# Designing a minibinder against a retropepsin-domain protein

The target was a retropepsin domain-containing protein from Bacteroidetes bacterium RIFCSPLOWO2_12_FULL_37_12, and the binder was a helical minibinder of 89 residues. Nothing was tested at the bench: all structures and effects on binding are model predictions.

Target sequence: MKPVIPVKIISLNNTTSEVNAVFDTGSYYTIIRTDKLPPDTQIIKNHKTFRTANKQGGLTIFGETILIIQIGKKRVDDKVLVSAELGSEMLIGAKTMQSWDISIINTNGKTKINVAHDMRDPEITEVD

Starting design: SSSEYSEEVEFAIGALMEKPGMSEEEAKRELVRLYRRAKAARRRGPAAVRALEREARRFGELAAYLVRSLFYGLNNDPELVRSMDRLAQ

Backbone model:
Amino acid sequence: MKPVIPVKIISLNNTTSEVNAVFDTGSYYTIIRTDKLPPDTQIIKNHKTFRTANKQGGLTIFGETILIIQIGKKRVDDKVLVSAELGSEMLIGAKTMQSWDISIINTNGKTKINVAHDMRDPEITEVD
Amino acid sequence: SSSEYSEEVEFAIGALMEKPGMSEEEAKRELVRLYRRAKAARRRGPAAVRALEREARRFGELAAYLVRSLFYGLNNDPELVRSMDRLAQ
Repeated sequence: MKPVIPVKIISLNNTTSEVNAVFDTGSYYTIIRTDKLPPDTQIIKNHKTFRTANKQGGLTIFGETILIIQIGKKRVDDKVLVSAELGSEMLIGAKTMQSWDISIINTNGKTKINVAHDMRDPEITEVD
Repeated sequence: SSSEYSEEVEFAIGALMEKPGMSEEEAKRELVRLYRRAKAARRRGPAAVRALEREARRFGELAAYLVRSLFYGLNNDPELVRSMDRLAQ
């Protein structure tokens, strides 16, 4: 069973939305459904060499963006693919989970998400 | 594909070009500058890596993403490294 939890999505323009995110190690990239993007989110479609349509697991990809994903009190970011064809609101993929050491923990039939790193409060203590 | 660079490098160039007034050539130069700094920081060790990440956050969320993405790529993405090395030459 893939965990589904509510997360807050924050664009680089500081606009927000809330989505139910599926944590799916079977998807390499993180993907959001187009209608769940925060308002006025910048989408990169047409860099000189970027093709306007790609496929990811059989989905047509409309474009790419950078989103901050708030999971509880932790914030992470990644490149996020955009598709109108996604069945769920958002998939959190293996690359994002690996980048931030996000783990799916199954204990006694209960599943929870652990986020080891945070873009605003890193785990590693640094002496200045 | 007709792409000269990896998809991750092309995305980074495109994301930088969303800045007002940023040309493709300026975006490439900025990305190369960040890449060289990331490589140097990685060679110097974890404290230098954290210092560059901290500096990037002061310039905003895009800079923070790009620096983290370059460190991730240096560790995990040989095609990104090849593309960046080619772009830097």

The binder rested mainly on helices 1 and 4. On helix 1, Phe11 lay against target Ile44, Glu64, Thr65, Ile66 and Lys79, while Glu8 hydrogen-bonded to target Tyr29 and formed a salt bridge with Lys79. On helix 4, Tyr65, Arg68 and Tyr72 ran from target Ile66 past Asp77 to the helix carrying Lys95. Each trial mutated the best design so far, called the parent sequence, and was compared with it.

## Trial 1

Glu18, which lay against target Ile44, was changed to Asp, and Tyr65, against target Ile66, Asp78 and Lys79, to Phe. The pair was predicted to improve binding and entered the parent sequence.

Asp18 only grazed target Gln42, while Phe65 kept the tyrosine's neighbors. Dropping a hydroxyl may make the ring easier to bury beside Ile66, although either mutation could account for the gain.

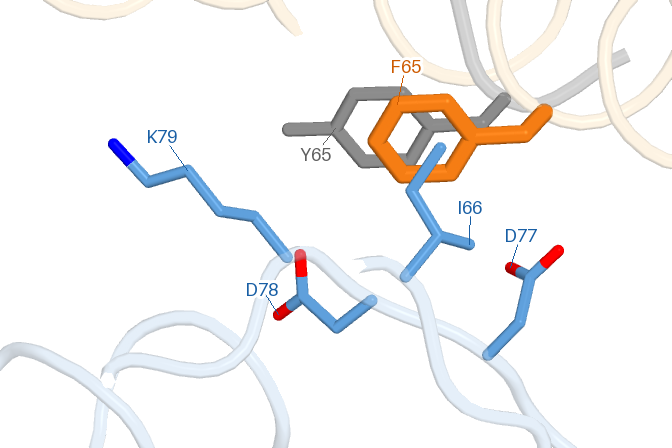
Tyr65 to Phe near target Ile66, Asp78 and Lys79, with the old side chain gray, the new one orange and target residues blue. In every panel, a dashed line is a polar contact in that particular model; the discussion ignores those that don't recur across predictions.

## Trial 2

Phe11 to His altered the ring lying across target Ile44, Ile66 and their neighbors, and Asp18 to Gln lengthened the residue near target Gln42. Predicted affinity fell sharply.

His11 hydrogen-bonded to target Glu64 and still touched Lys79, but lost both isoleucines. Gln18 reached target Gln42 and Ile44. Lost nonpolar packing at position 11 was the likelier cause.

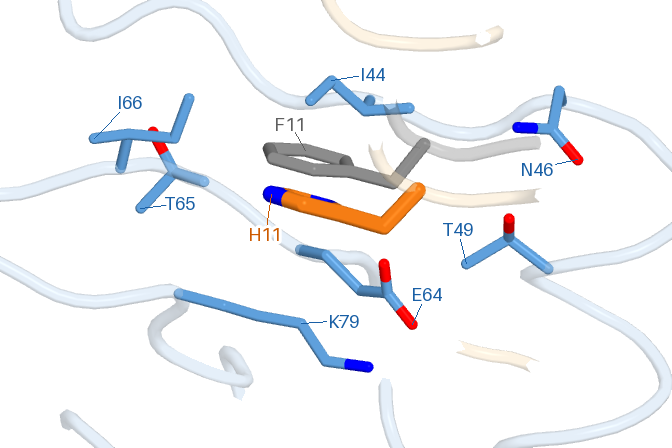
Phe11 to His near target Ile44, Glu64, Ile66 and Lys79.

## Trial 3

Glu8, the partner of target Tyr29 and Lys79, became Gln. Arg57, hydrogen-bonded to the backbone of target Met119, became Asn. Predicted binding was much weaker.

No reliable binding arrangement emerged. Glutamine resembles glutamate in shape but cannot form a salt bridge, and asparagine lacks arginine's reach, so either could have contributed.

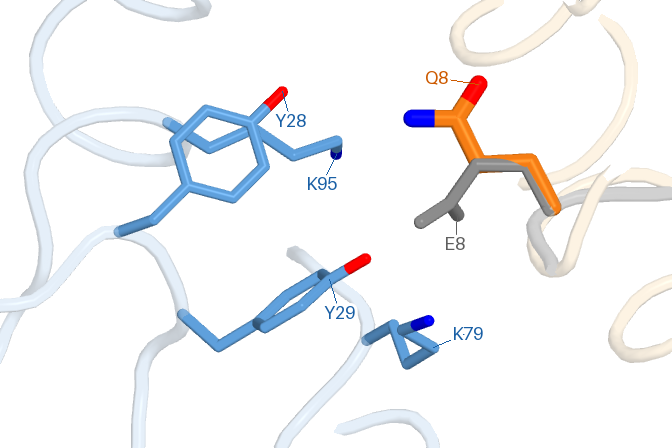
Glu8 to Gln near target Tyr29 and Lys79, overlaid on the parent's pose.

## Trial 4

Arg57 to His changed the contact with target Met119, and Phe65 to Met replaced the ring against target Ile66, Asp78 and Lys79. The combination was computed to be highly unfavorable.

The binder's placement became uncertain. Flexible methionine may substitute poorly for a flat ring, and histidine is shorter than arginine and mostly uncharged.

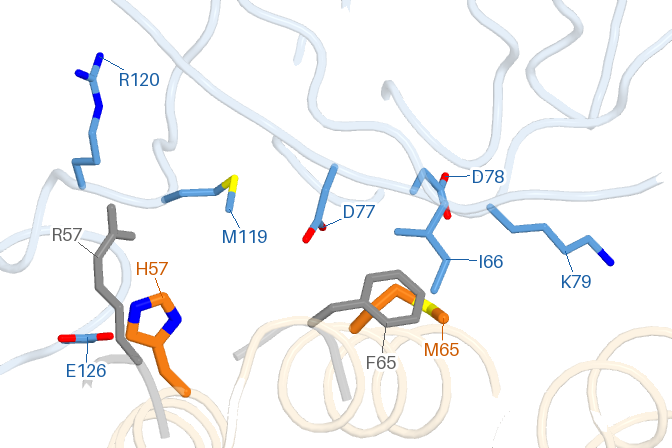
Phe65 to Met and Arg57 to His, with target Ile66, Asp78, Lys79 and Met119.

## Trial 5

Phe65, beside target Ile66, Asp78 and Lys79, was enlarged to Trp. Arg68, which paired with target Asp77 and leaned on Trp100, became Gln. These mutations were predicted to impair binding severely.

The binder shifted. Trp65 lost Lys79, and Gln68 merely brushed target Ser99, Pro122 and Glu123. An oversized ring and a missing salt bridge were both plausible causes.

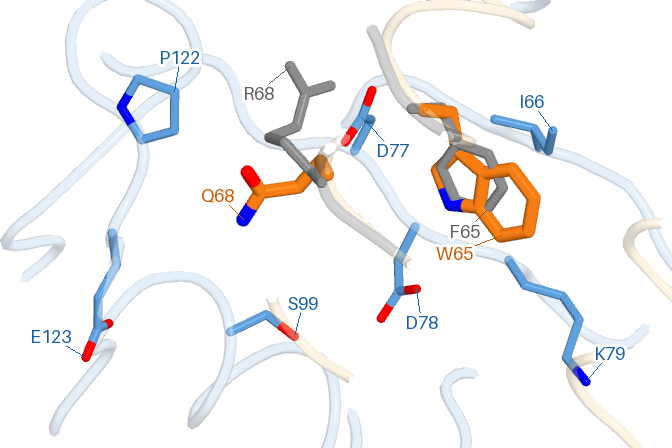
Phe65 to Trp and Arg68 to Gln, with target Ile66, Asp77, Asp78 and Lys79.

## Trial 6

Glu10, resting on target Lys48, was mutated to Gln, and Arg57, bonded to the target Met119 backbone, to Met. A large drop in predicted affinity followed.

Gln10 scarcely touched target Thr52. Met57 lay against Met119 without the hydrogen bond. Both mutations removed a charge, which may have mattered near the target's Lys48 and its acidic C-terminal stretch.

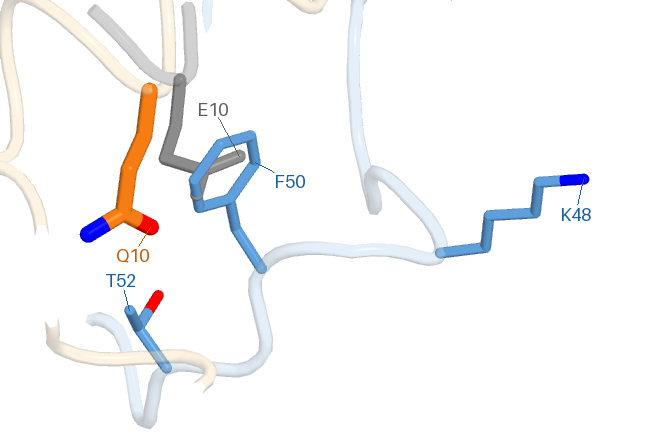
Glu10 to Gln near target Lys48, Phe50 and Thr52.

## Trial 7

Phe11, on the target's Ile44 and Ile66 patch, became Asp. Glu53, close to the like-charged target Glu123, became His. Predicted binding weakened greatly.

The model could not place the binder with confidence. Aspartate is small and costly to bury, and would sit near target Glu64, so it probably outweighed any relief of repulsion at position 53.

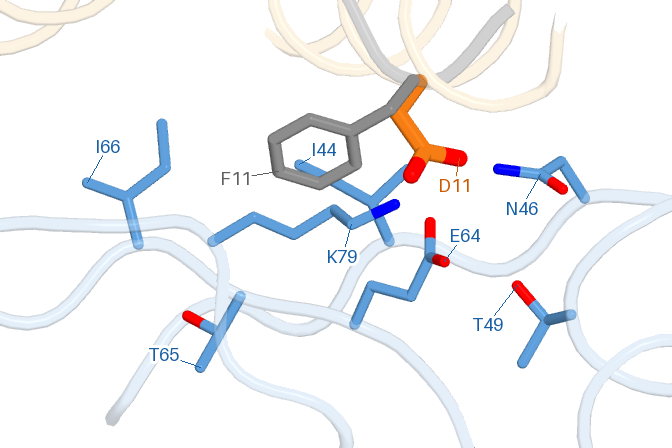
Phe11 to Asp near target Ile44, Glu64 and Ile66, overlaid on the parent's pose.

## Trial 8

Glu8 to Lys reversed the charge facing target Tyr29 and Lys79, while Glu10 to Leu removed the charge beside target Lys48. This was computed to be strongly unfavorable.

No dependable pose was found. Lys8 would be expected to repel Lys79, though Leu10 may have shared the blame.

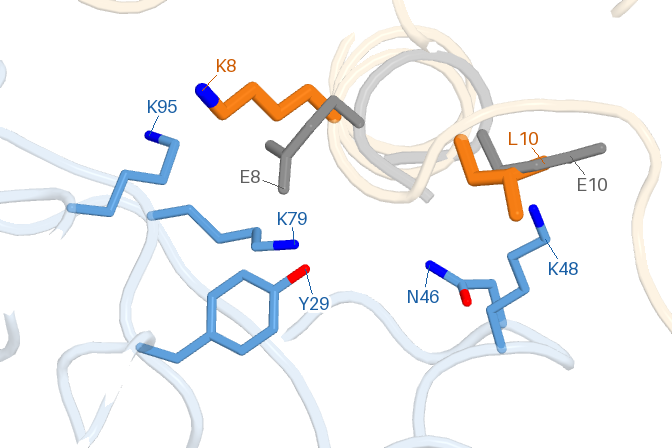
Glu8 to Lys and Glu10 to Leu near target Tyr29, Lys48 and Lys79, overlaid on the parent's pose.

## Trial 9

Tyr5, a loop residue whose backbone hydrogen-bonded to target Lys48, became Asp. Tyr72, which lay on target Lys95 and Ser99 and hydrogen-bonded to Gln98, became His. Predicted affinity fell.

Neither new residue held a stable contact, the binder moved, and Glu8 lost its bond to target Tyr29. The smaller, more polar histidine may have covered the target helix poorly.

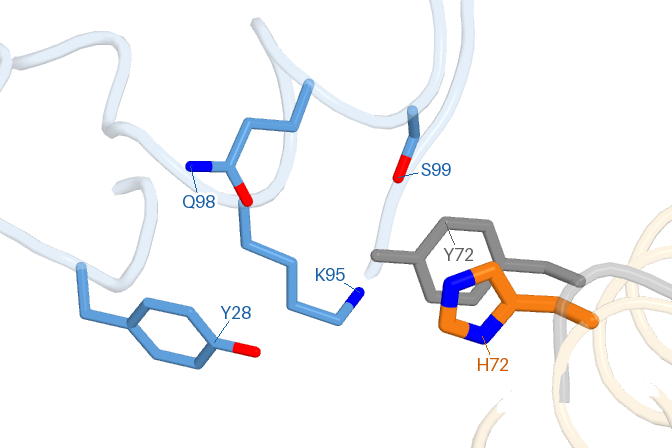
Tyr72 to His near target Lys95, Gln98 and Ser99.

## Trial 10

Phe11 to Asp, at the target's Ile44 and Ile66 patch, was now paired with Glu53 to Trp, near target Glu123. Predicted binding was far weaker.

Again the placement was unreliable. The same result with different residues at position 53 pointed toward the shared Asp11, without isolating it.

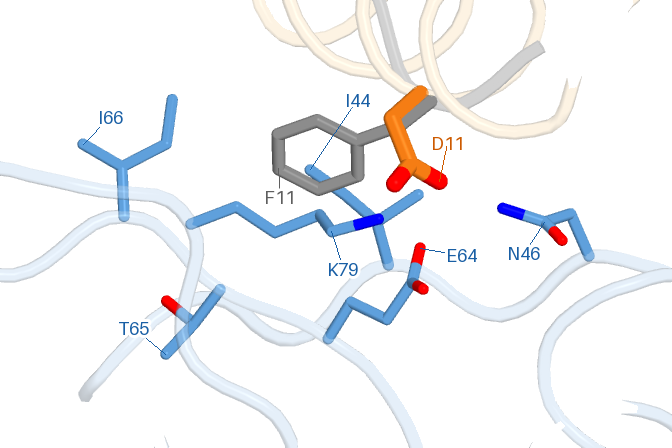
Phe11 to Asp near target Ile44, Ile66 and Lys79, overlaid on the parent's pose.

## Trial 11

Glu7, which hydrogen-bonded to target Tyr29 and Thr52 and touched Lys48, became Phe. Arg54, in light contact with target Pro122, became Ile. The pair was predicted to impair binding greatly.

In a shifted pose, Phe7 occupied Phe11's site on target Glu64, Thr65, Ile66 and Lys79, and Phe11 moved toward target Leu12 and Gln42. Glu8 lost both partners, and Ile54 made no lasting contact. The added ring apparently competed for the patch and pulled helix 1 out of register.

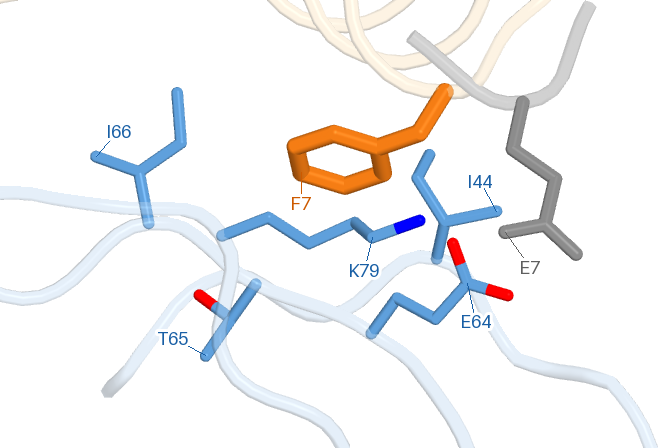
Glu7 to Phe near target Glu64, Ile66 and Lys79, with the old binder overlaid on the new pose.

## Trial 12

On helix 3, Pro46, touching target Thr125, became Ser, and Glu53, near target Glu123, became Lys. Predicted affinity was essentially unchanged, and the parent sequence was retained.

Lys53 formed a salt bridge with target Glu126, and binder Arg50 and Arg54 paired with Glu123. However, Ser46 lost contact, as did Glu7 with target Lys48 and Thr52, and Arg57 lost its backbone bond. Gains and losses may have cancelled, and exposed salt bridges often contribute little.

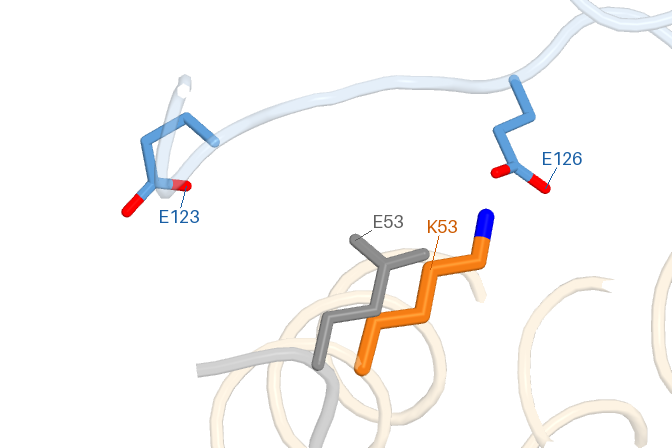
Glu53 to Lys near target Glu123 and Glu126.

## Trial 13

Ala15, just reaching target Ile44 and Ile66, became Arg, and Arg54, grazing target Pro122, became Tyr. Predicted affinity fell steeply.

Arg15 lay against both isoleucines, Tyr54 held no contact, and Glu7 lost its bond to target Tyr29. The contacts did not clearly explain so large a drop, though a charge beside nonpolar residues may be costly.

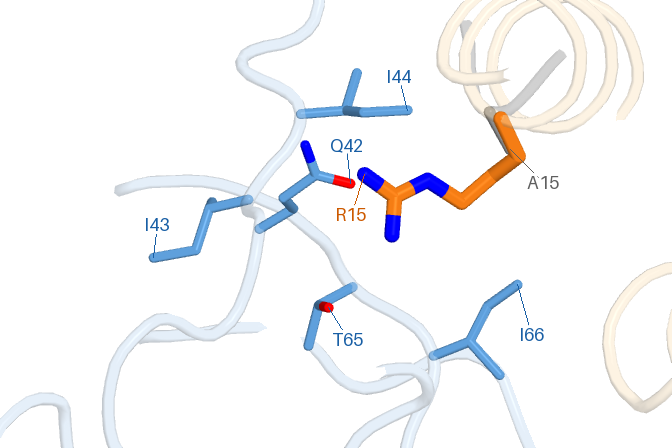
Ala15 to Arg near target Gln42, Ile44 and Ile66.

## Trial 14

Ser6, a loop residue brushing target Lys48, became Gln, and Glu53, near target Glu123, became Pro. The computed effect was very unfavorable.

Neither new residue engaged the target. The pose changed, separating binder Arg50 from target Glu123 and breaking Arg57's bond to Met119. Proline lacks the amide hydrogen a helix needs and may have distorted helix 3.

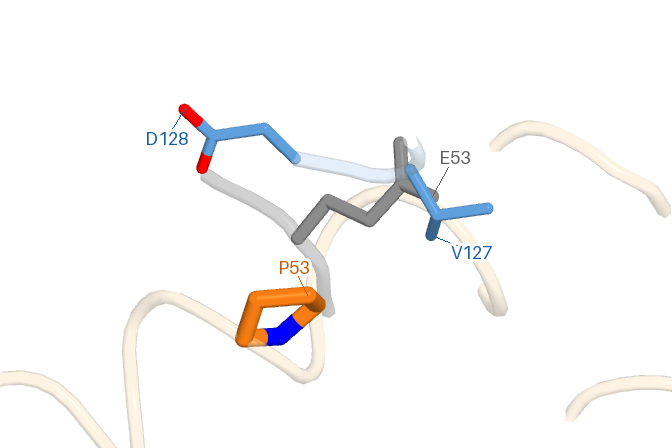
Glu53 to Pro with target Val127 and Asp128, the old binder overlaid on the new pose.

## Trial 15

Asp18, at the edge of target Gln42, became Lys. Tyr72, which touched target Lys95 and Ser99 and hydrogen-bonded to Gln98, became Phe. Predicted binding was stronger, and this became the parent sequence.

Lys18 extended across target Gln42 and Ile44, and Phe72 rested on Lys95 and Gln98. Binder Glu10 gained target Asn46, while Glu7 lost its contacts. The tyrosine hydroxyl thus appeared dispensable, and lysine's long chain may have added useful packing, but neither mutation was tested alone.

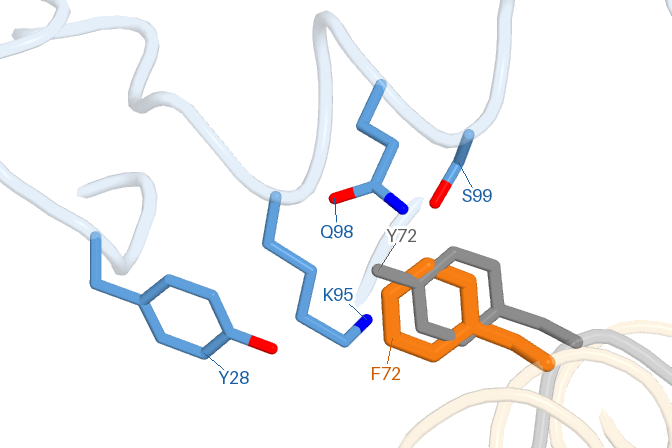
Tyr72 to Phe near target Lys95, Gln98 and Ser99.

## Trial 16

Tyr5 to Glu and Ser6 to Phe changed loop residues that by now had no stable target contact. The mutations were predicted to impair binding.

The replacements made no stable contact either, and Glu10 lost target Asn46. The contacts offered little explanation, so the effect may have been indirect.

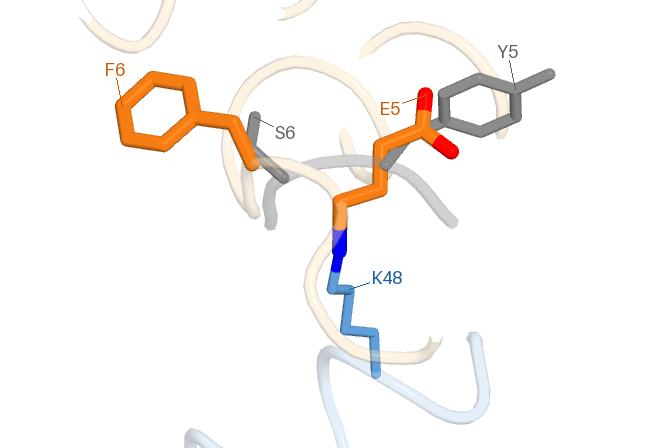
Tyr5 to Glu and Ser6 to Phe, with target Lys48.

## Trial 17

Glu8, bound to target Tyr29 and Lys79, became Met, and Phe72, on target Lys95 and Gln98, became Ile. Predicted affinity dropped substantially.

Both positions lost their hold, despite new contacts elsewhere, including binder Lys18 with the backbone of target Ile43. Methionine cannot replace a carboxylate, and branched isoleucine probably lacked the ring's reach.

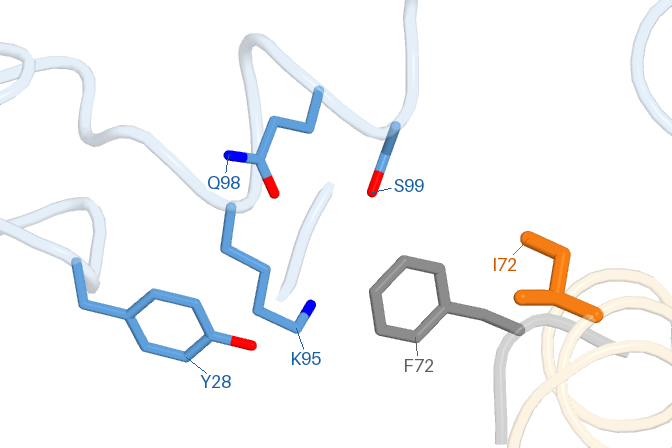
Phe72 to Ile near target Lys95, Gln98 and Ser99.

## Trial 18

Glu8, paired with target Tyr29 and Lys79, became Ser. Arg57, now only skimming target Met119 through Pro122, became Lys. Binding was predicted to be far weaker.

The model found no trustworthy pose. Because lysine preserved the charge at position 57, losing the acid at position 8 was the likelier cause.

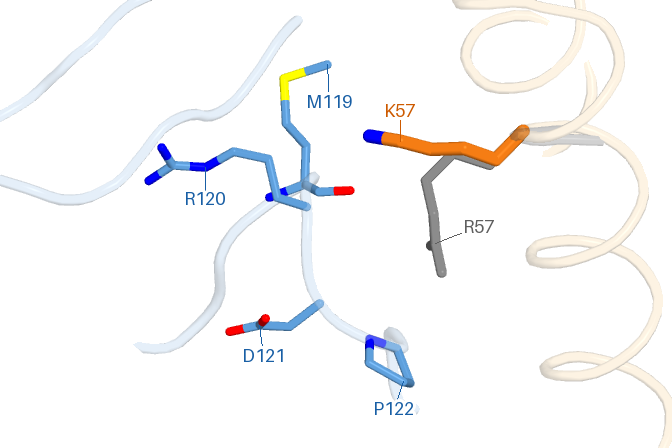
Arg57 to Lys near target Met119 through Pro122, overlaid on the parent's pose.

## The final design

The best design came from trial 15 and differed from the start by Glu18 to Lys, Tyr65 to Phe and Tyr72 to Phe. Its predicted binding was much stronger than the starting design's, and its interface was modelled with confidence.

Final sequence: SSSEYSEEVEFAIGALMKKPGMSEEEAKRELVRLYRRAKAARRRGPAAVRALEREARRFGELAAFLVRSLFFGLNNDPELVRSMDRLAQ

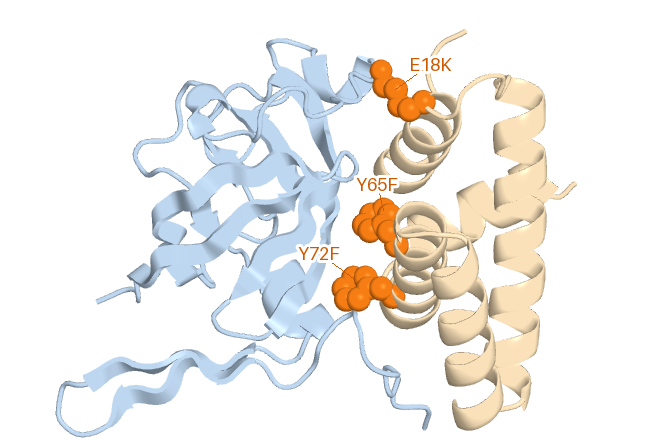
The final complex, with the target pale blue, the binder pale orange and side chains that differ from the start as orange spheres.

## What this target wants from a binder

Because mutations came in pairs, the preferences at single positions are inferences. On helix 1, the predictions favor Phe11 over the target's Ile44 and Ile66 patch, with Glu8 holding target Tyr29 and Lys79. On helix 4, they favor Phe65 beside target Ile66, Asp78 and Lys79, Arg68 against Asp77 and Trp100, and Phe72 on Lys95 and Gln98.

At the rim, Lys18 suited target Gln42 and Ile44, though the short Asp also appeared in a predicted improvement. Binder Glu10 and Arg57 are worth keeping, since every variant replacing either fared poorly. Extra salt bridges to the target's acidic tail brought no net predicted gain.

The predictions argue against losing the acid at position 8 or the arginine at 68, polar residues at 11, Met or Trp at 65, and His or Ile at 72. They also discourage a competing ring at 7, a bulky charge at 15, and proline in the middle of helix 3.